The surface covered by this nanobody was a stretch of helix with a methionine near its middle, flanked by loops rich in aromatic and charged side chains. It belonged to a Lachnospiraceae protein containing the C-terminal domain of sporulation initiation factor Spo0A. None of these binders was made or assayed; structures and binding outcomes alike were computed.

Target sequence: MTLEEVLMEVHYLKSYKGYPCLVSCVKRVVEDETRLCEIRKRVYLPVAEEQGIKLQNLEKNLRTVRDVFQMRGGIKMLEKHLGGKHEFFIYPRELIEALADCITNE

Starting nanobody: QVQLQESGGGLVQAGGSLRLSCAGSGRFSHLDLMAWFRQAPGKEREFVSSIELKKGKTVYRDSVKGRFTIARDNAANAVYLQMNSLKPEDTAVYYCAAQDGLRPSVYWGQGTQVTVSS

Computed backbone of the complex, before any changes:
């Protein structure tokens, strides 16, 4: 299952500001999962620079993506990849980790 | 352009019920989803339930499933959350949220306090 297919299932549109932010974050985690240990330095900062936005705006976009994903039933879809049962995403990092696992192992 | 106003919060004993309401004003025709979130002191805001305004599909977090019911009233531009069998861990400020499915923005209300005493 591709990341594009997952985002289409939750109706998260390519025109949303958070779409390229999320895609870039997930790709970097797929390349090297140890980046999750220092996600602001090794993922968020490079993505913010790539997208030409401030770190604070990237993090806001990711929180909005997390909220939209939950409202559209995305947690149930990713349940197998959350390392146990989760009822909601507290942090965007959890969504990013689950998506990276989903596209790597499915 | 969309304003959300929550009501119906209050103090209730464990096992009791409350009904929250969220009324919207402004341009409602572009909204396709409304939801409830909650935030307890010192915790992150967490998702509770959502409903698609056109198709009526609902989503619930597992811990409230069977106890809470989200419902829409499109004629009144409103969404309700019926909360039954309330527990002290349900104590939080409850926020109404809405999304235009064509835009990235989530609109938020100001919140209503729900307090469940044992």
């Amino acid at each position: 299952m591709t990341l594009e297919e997952v985002l289409m299932e939750v109706h998260y549109l390519k025109s949303y500001k958070g779409y390229p932010c999320l895609v870039s974050c997930v790709k970097r985690v797929v390349e090297d999962e140890t980046r999750l240990c220092e996600i602001r330095k090794r993922v968020y900062l490079p993505v913010a620079e790539e997208q030409g936005i401030k770190l604070q705006n990237l993090e806001k976009n990711l929180r909005t993506v997390r909220d939209v994903f939950q409202m559209r039933g995305g947690i149930k879809m990713l349940e197998k990849h959350l390392g146990g049962k989760h009822e909601f995403f507290i942090y965007p990092r959890e969504l990013i980790e689950a998506l990276a696992d989903c596209i790597t192992n499915e | 352009q969309v304003q959300l106003q929550e009501s119906g919060g209050g103090l209730v004993q464990a096992g009791g019920s409350l009904r929250l309401s969220c009324a919207g004003s402004g341009r409602f025709s572009h909204l396709d989803l409304m939801a409830w979130f909650r935030q307890a002191p010192g915790k992150e805001r967490e998702f509770v339930s959502s409903i698609e305004l056109k198709k009526g599909k609902t989503v619930y977090r597992d811990s409230v499933k069977g106890r809470f019911t989200i419902a829409r009233d499109n004629a009144a531009n409103a969404v309700y959350l019926q909360m039954n069998s309330l527990k002290p861990e349900d104590t939080a400020v409850y926020y109404c949220a809405a999304q235009d499915g064509l835009r990235p923005s989530v609109y938020w209300g100001q919140g209503t306090q729900v307090t469940v005493s044992s």

Numbering runs sequentially along each chain, not by an antibody scheme. At the outset, the binder's Leu33, Ala35, Phe37, Phe47 and Ser50 surrounded target Met71, while its framework residues Glu44, Glu46 and Arg61 to Ser63 met the target loop from Glu87 to Tyr91. CDR3 reached toward target Tyr16 and Val68. Each mutant was compared with the reference, the best design so far, initially this one. Mutated residues are always the binder's, and the partners they touch are the target's.

The first mutant was Leu33Asn + Ser50Arg + Leu102Tyr + Pro104Ala. Leu33 had rested against Met71 and Arg72, and Ser50 had touched Met71 and hydrogen-bonded to its backbone; Pro104 lay against Tyr16, which Leu102 only grazed. Engineered into the reference, these mutations were predicted to loosen binding greatly. No reliable pose emerged. Polar and charged groups beside the methionine may have been costly, but the changes could not be separated.

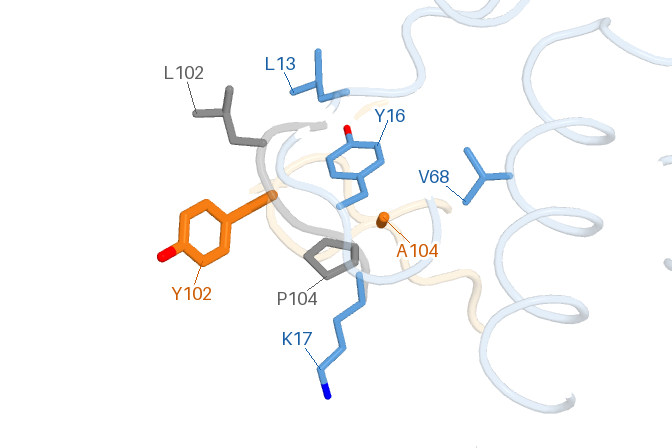
Pro104Ala and Leu102Tyr near target Tyr16 and Lys17, with old side chains gray, new ones orange and target residues blue. The close-ups each come from a single predicted structure, whose polar contacts are dashed; the description keeps to bonds found in a majority of the models.

Ser50Phe changed only the CDR2 serine that bonded to the Met71 backbone. This variant seemed, in the model, to bind far less strongly than the reference, and it could not be docked with confidence. Phenylalanine has no hydroxyl to offer, and its ring probably needed more room than this close approach allowed.

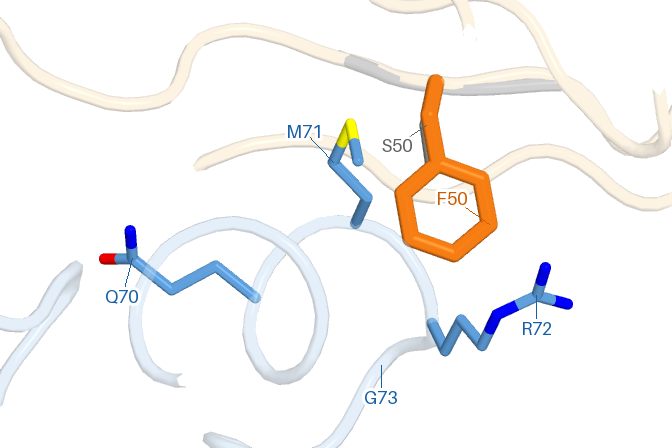
Ser50Phe, overlaid on the earlier pose, beside target Met71 and Arg72.

Leu102Ile altered the CDR3 residue that skimmed Tyr16. Its predicted association with the target was on par with the reference. The isoleucine made no lasting contact, suggesting that the position was too peripheral for its branching to matter.

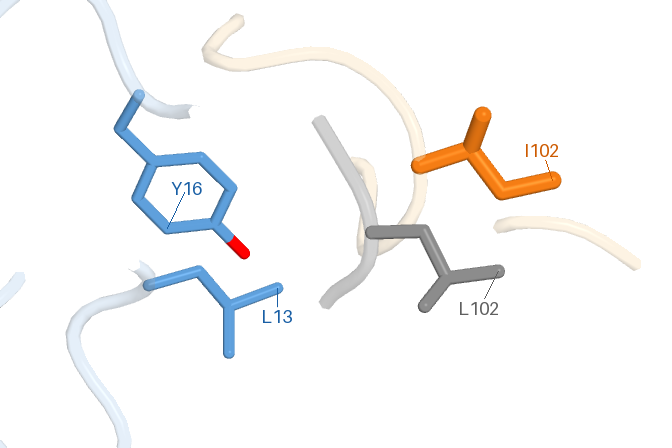
Leu102Ile with target Leu13 and Tyr16.

Next door, Arg103Trp replaced another residue at the fringe of Tyr16. Computed affinity stood level with that of the reference. The tryptophan found no stable partner and presumably faced away. Binder Gln99 gained a hydrogen bond to Tyr16 and binder Val106 settled against Met71, without evident benefit.

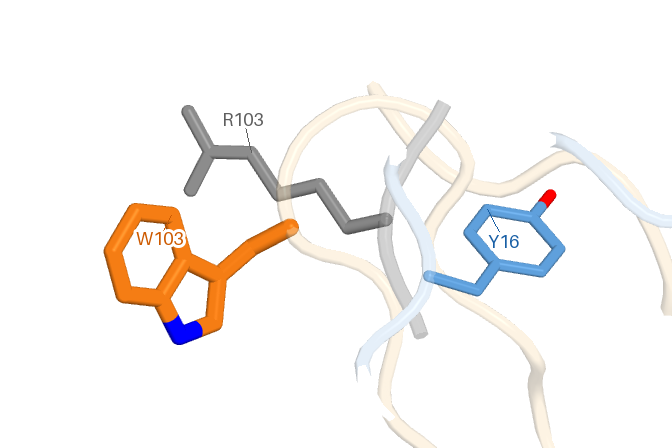
Arg103Trp with target Tyr16.

Lys57Phe + Gln99Asn + Gly101Ser + Val106Thr followed. Gln99 had touched Val68 and hydrogen-bonded to Arg72, and the Gly101 backbone had bonded to Tyr16. Lys57 had only brushed Arg72, as Val106 had Thr64, Val68 and Met71. The predicted advantage went to the reference by a wide margin, and the mutant had no dependable pose. Shortening residue 99 and adding polarity near the helix were plausible causes, though neither was isolated.

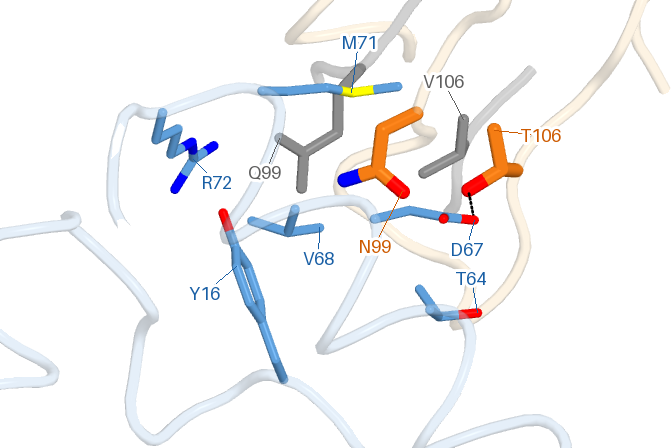
Gln99Asn and Val106Thr near target Tyr16, Val68, Met71 and Arg72.

Gln99Phe exchanged the glutamine lying on Val68 and bonded to Arg72 for an aromatic ring. The mutation was predicted to tighten binding greatly, and this mutant became the reference. The ring nestled against Tyr16, Thr64 and Val68, a largely nonpolar patch whose burial probably outweighed the lost hydrogen bond. Elsewhere on the binder, Glu52 formed a salt bridge with Arg72, Val106 met Met71, and Pro104 left Tyr16 to make a backbone hydrogen bond with Thr64.

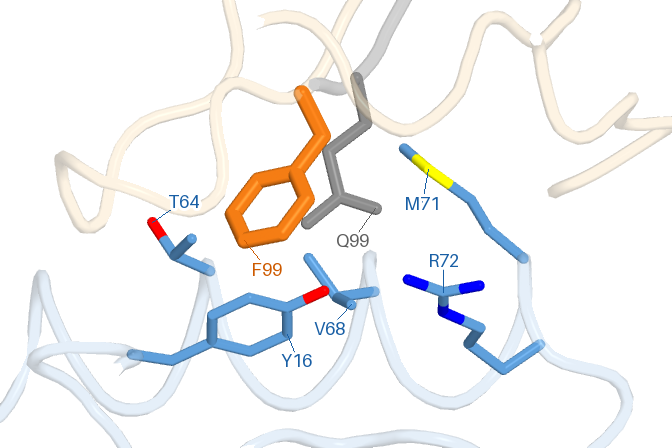
Gln99Phe among target Tyr16, Thr64 and Val68.

Pro104Ile replaced the proline whose backbone now bonded to Thr64. The variant appeared in the model to bind about as strongly as the reference. Isoleucine leaned on Tyr16, but the Thr64 bond disappeared, along with binder Glu52's salt bridge and binder Phe99's contact with Thr64. Gains and losses may simply have cancelled.

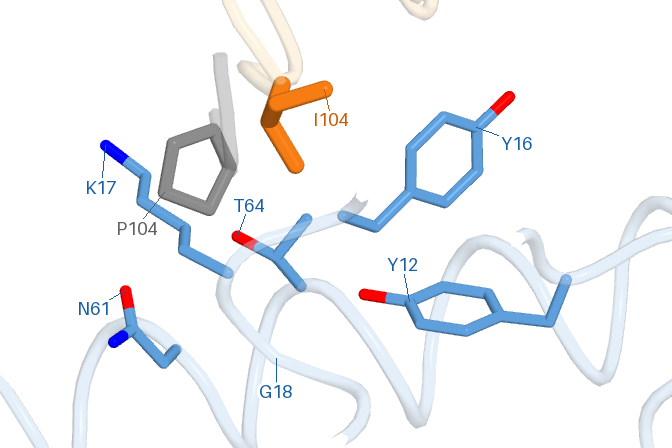
Pro104Ile near target Tyr16 and Thr64.

Pro104Asp put a carboxylate at the same position beside Thr64. For the binder carrying it, predicted association was favored over the reference, which it replaced. The aspartate hydrogen-bonded to Tyr12 and the Gly18 backbone while fitting against Tyr12, Tyr16 and Lys17. This loop apparently rewarded a short hydrogen-bond acceptor, something isoleucine could not supply. Farther away, binder Asp62 gained a salt bridge with Lys76.

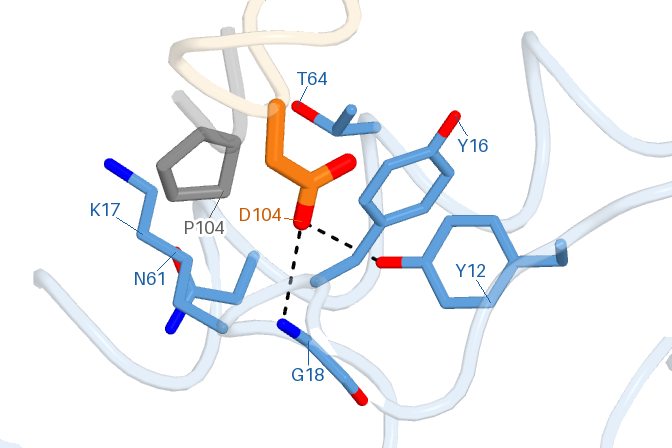
Pro104Asp with target Tyr12, Tyr16, Lys17 and Gly18.

Ser50Tyr revisited the serine held against Met71 and its backbone. Predicted affinity fell far below that of the reference, with no credible pose. Tyrosine has a hydroxyl, but carries it at the far end of a ring, so it probably crowded the site without reproducing the serine's bond.

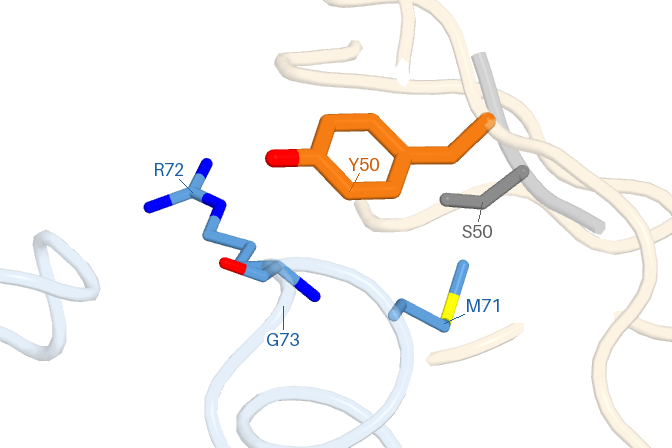
Ser50Tyr beside target Met71, Arg72 and Gly73.

In Asp32Lys + Glu52Pro + Ala97Val + Val106Tyr, only Val106 had been making firm contact, with Met71. Ala97 was marginally in touch with Met71, Glu52 by now with Arg72, and Asp32 with Tyr16 and Arg72. The computed comparison strongly favored the reference, and the mutant's placement was uncertain. Removing acids near an arginine, adding bulk near the methionine and putting proline into CDR2 could each have contributed.

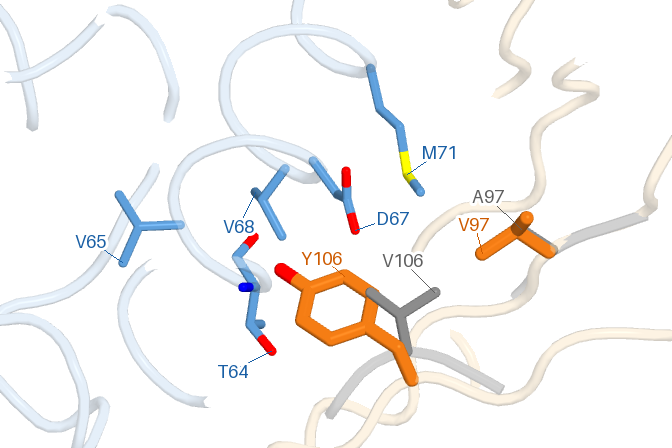
Val106Tyr and Ala97Val, overlaid on the earlier pose, near target Asp67, Val68 and Met71.

Val106Ile added a single carbon to the valine resting on Met71. The mutation was predicted to preserve binding, and the reference was kept. Isoleucine reached Thr64 and Asp67 as well as Met71, so there was apparently room for it, but the wider contact brought no clear gain.

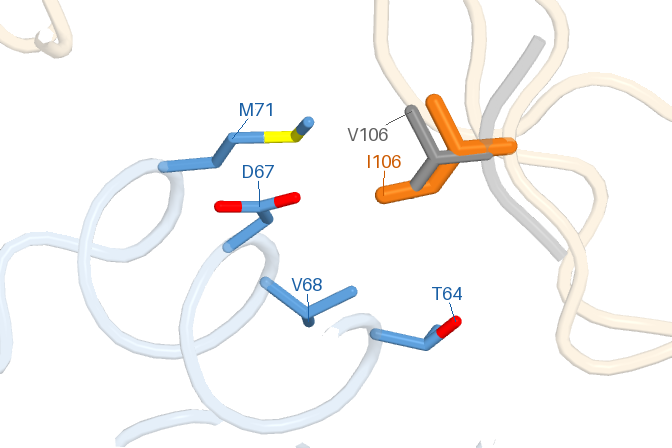
Val106Ile against target Thr64, Asp67 and Met71.

Asp32Asn + Leu33Ile + Asp104Tyr + Val106Glu involved Asp32, loosely near Tyr16 and Arg72; Leu33, on Met71 and Arg72; Asp104, bonded to Tyr12 and Gly18; and Val106, on Met71. This variant seemed by prediction to bind much less strongly than the reference, and no convincing complex was obtained. Losing the aspartate's bonds and bringing a glutamate near Met71 and the acidic Asp67 were likely liabilities, though blame could not be apportioned.

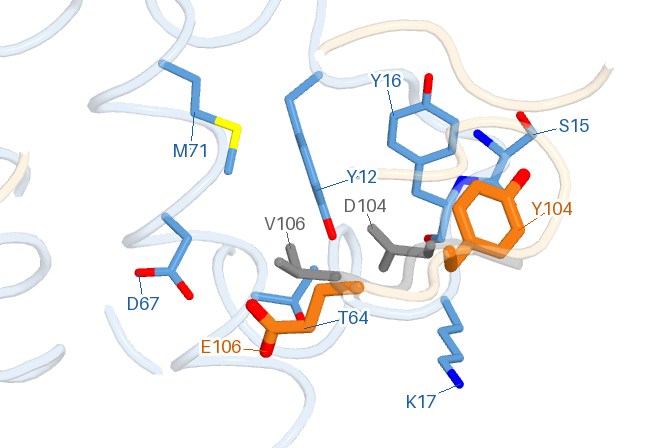
Asp104Tyr and Val106Glu, overlaid on the earlier pose, near target Tyr12, Tyr16, Asp67 and Met71.

Glu52Asp shortened the CDR2 acid lying at the edge of Arg72. Modelled association was on par with the reference. The aspartate remained just as loosely engaged, so keeping the charge while changing the reach seemed to matter little.

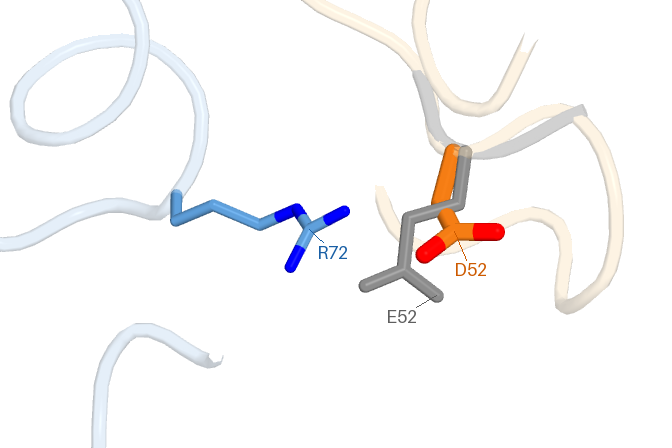
Glu52Asp with target Arg72.

Gly101Leu gave a side chain to a glycine that now only skirted Tyr16. Computed affinity stood far below that of the reference. The leucine did contact Tyr16 and Val68, binder Phe99 reached Asp67 and Met71, and binder Asp104 bonded to Thr64. However, the binder's Ala35 and Phe37 lost Met71, and its Leu33 lost Arg72. The leucine probably acted as a wedge, buying local contacts at the expense of the central ones.

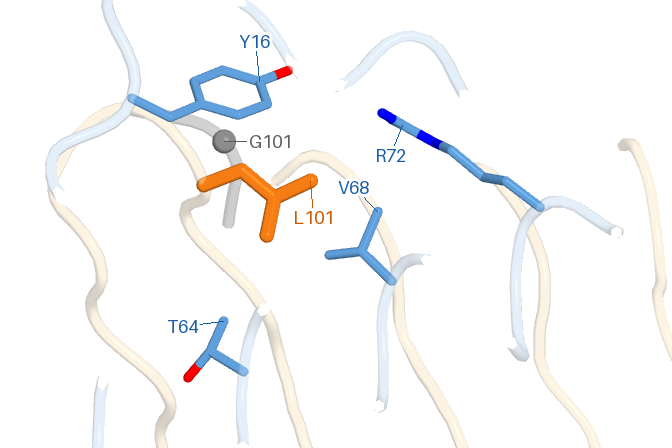
Gly101Leu near target Tyr16 and Val68.

Leu31Ile + Leu102Thr + Ser105Gln + Val106Ile came next. Leu31 and Leu102 had no persistent partners, Ser105 grazed Lys17 and Thr64, and Val106 lay on Met71. The predicted advantage went to the variant, which became the reference with all these mutations. Ile106 spanned Thr64, Asp67 and Met71, the other new residues stayed clear of the target, and binder Asp32 regained a salt bridge it had made with Arg72 at the outset. Since Val106Ile alone had been neutral, the contacts did not single out a cause.

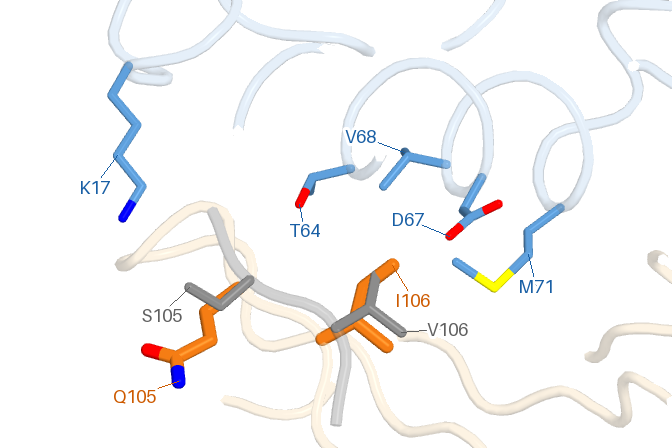
Val106Ile and Ser105Gln near target Lys17, Thr64, Asp67 and Met71.

Ser50Tyr was then tried in this background, where the serine still bonded to the Met71 backbone. It was again predicted to loosen binding severely, and left no trustworthy pose. The changes elsewhere had apparently made no room for a ring.

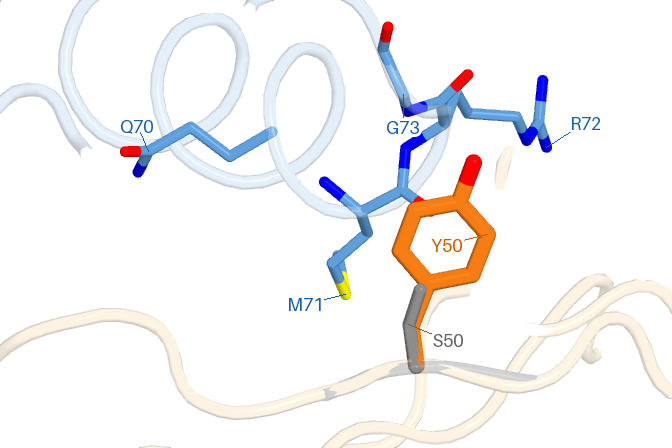
Ser50Tyr, overlaid on the earlier pose, beside target Gln70, Met71 and Arg72.

Asp32Ser + Ser50Asp + Lys57Leu + Phe99Tyr altered the salt bridge to Arg72, the serine bonded to Met71, a lysine just within reach of Arg72, and the ring on Tyr16 and Val68. The variant seemed, as modelled, to bind far less strongly than the reference. Ser32 and Leu57 had no steady partners, Asp50 touched Met71 without the hydrogen bond, and Tyr99 left Tyr16 to lie on Val68, Met71 and Arg72. Binder Arg61 also lost its salt bridge with Glu87. A carboxylate is a poor substitute for a hydroxyl donor, but that was only one possible cause.

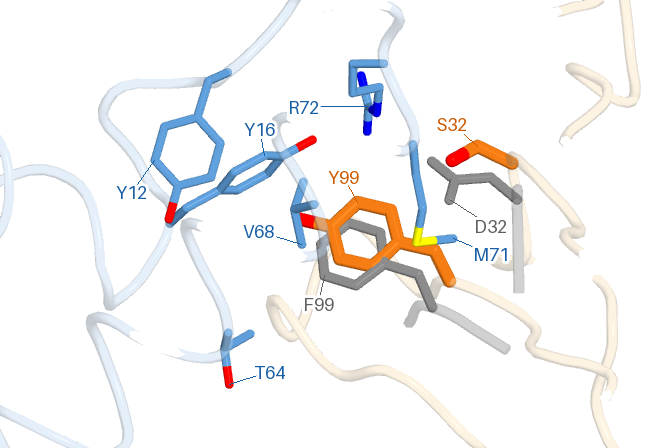
Phe99Tyr and Asp32Ser near target Tyr16, Val68, Met71 and Arg72.

Asp32Glu + Phe99Trp + Gly101Ala + Ile106Val changed the acid paired with Arg72, the ring on Tyr16 and Val68, the glycine near Tyr16, and the isoleucine across Thr64, Asp67 and Met71. Predicted association was on par with the reference. Glu32 kept the salt bridge, Trp99 kept the ring's partners, Ala101 touched Tyr16, and Val106 retained only Met71. The chemistry was largely conserved, and in this combination a methyl at 101 seemed to fit where leucine had not.

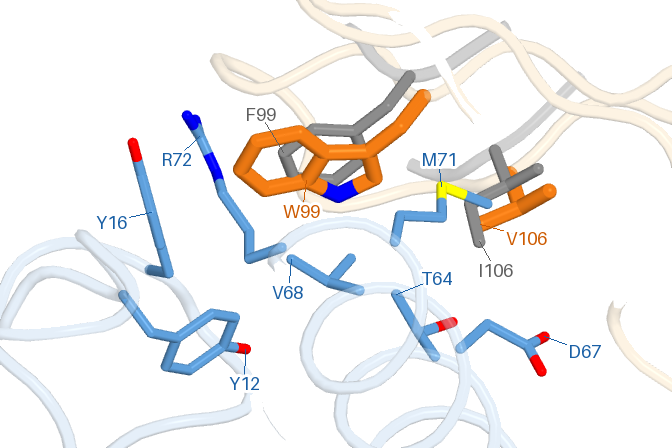
Phe99Trp and Ile106Val near target Tyr16, Val68 and Met71.

Ile106Val alone trimmed the side chain spanning Thr64, Asp67 and Met71. Computed affinity stood level with that of the reference, which was retained. Valine held only Met71, and binder Asp32 lost its salt bridge, suggesting that neither the extra carbon nor that ion pair was decisive.

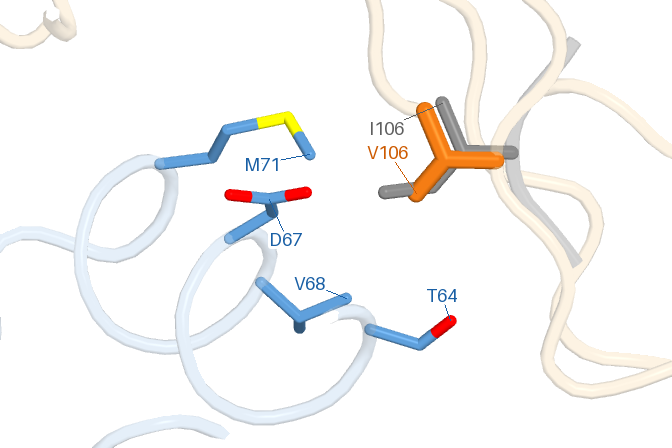
Ile106Val near target Thr64, Asp67 and Met71.

The best design therefore carried Leu31Ile + Gln99Phe + Leu102Thr + Pro104Asp + Ser105Gln + Val106Ile. It had a confidently modelled interface and was predicted to bind far better than the starting nanobody.

Final sequence: QVQLQESGGGLVQAGGSLRLSCAGSGRFSHIDLMAWFRQAPGKEREFVSSIELKKGKTVYRDSVKGRFTIARDNAANAVYLQMNSLKPEDTAVYYCAAFDGTRDQIYWGQGTQVTVSS

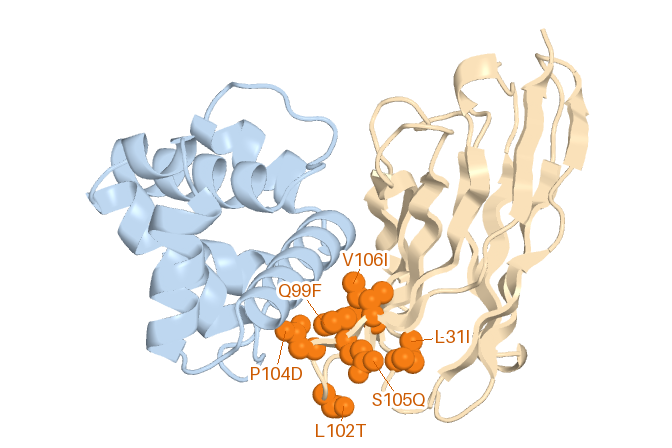
The final complex, with the target pale blue, the binder pale orange and side chains that differ from the start as orange spheres.

Taken together, the predictions favored a snug, mostly nonpolar collar around target Met71, formed by the binder's Leu33, Ala35, Phe37, Phe47 and either valine or isoleucine at 106, with a small serine at 50 bonding to the methionine's backbone. The clearest gains came from phenylalanine at binder position 99, covering target Tyr16 and Val68, and aspartate at 104, bonding to target Tyr12 and Gly18. Tryptophan at 99 was tolerated in combination.

The best design also kept an acid at 32 facing target Arg72, and its framework contacts with target Glu87 to Tyr91, although their individual worth was not established. Binder positions 102 and 103 appeared permissive. What the predictions most clearly disfavored was bulk at binder positions 50 and 101, and with it any new contact gained by loosening the fit around target Met71.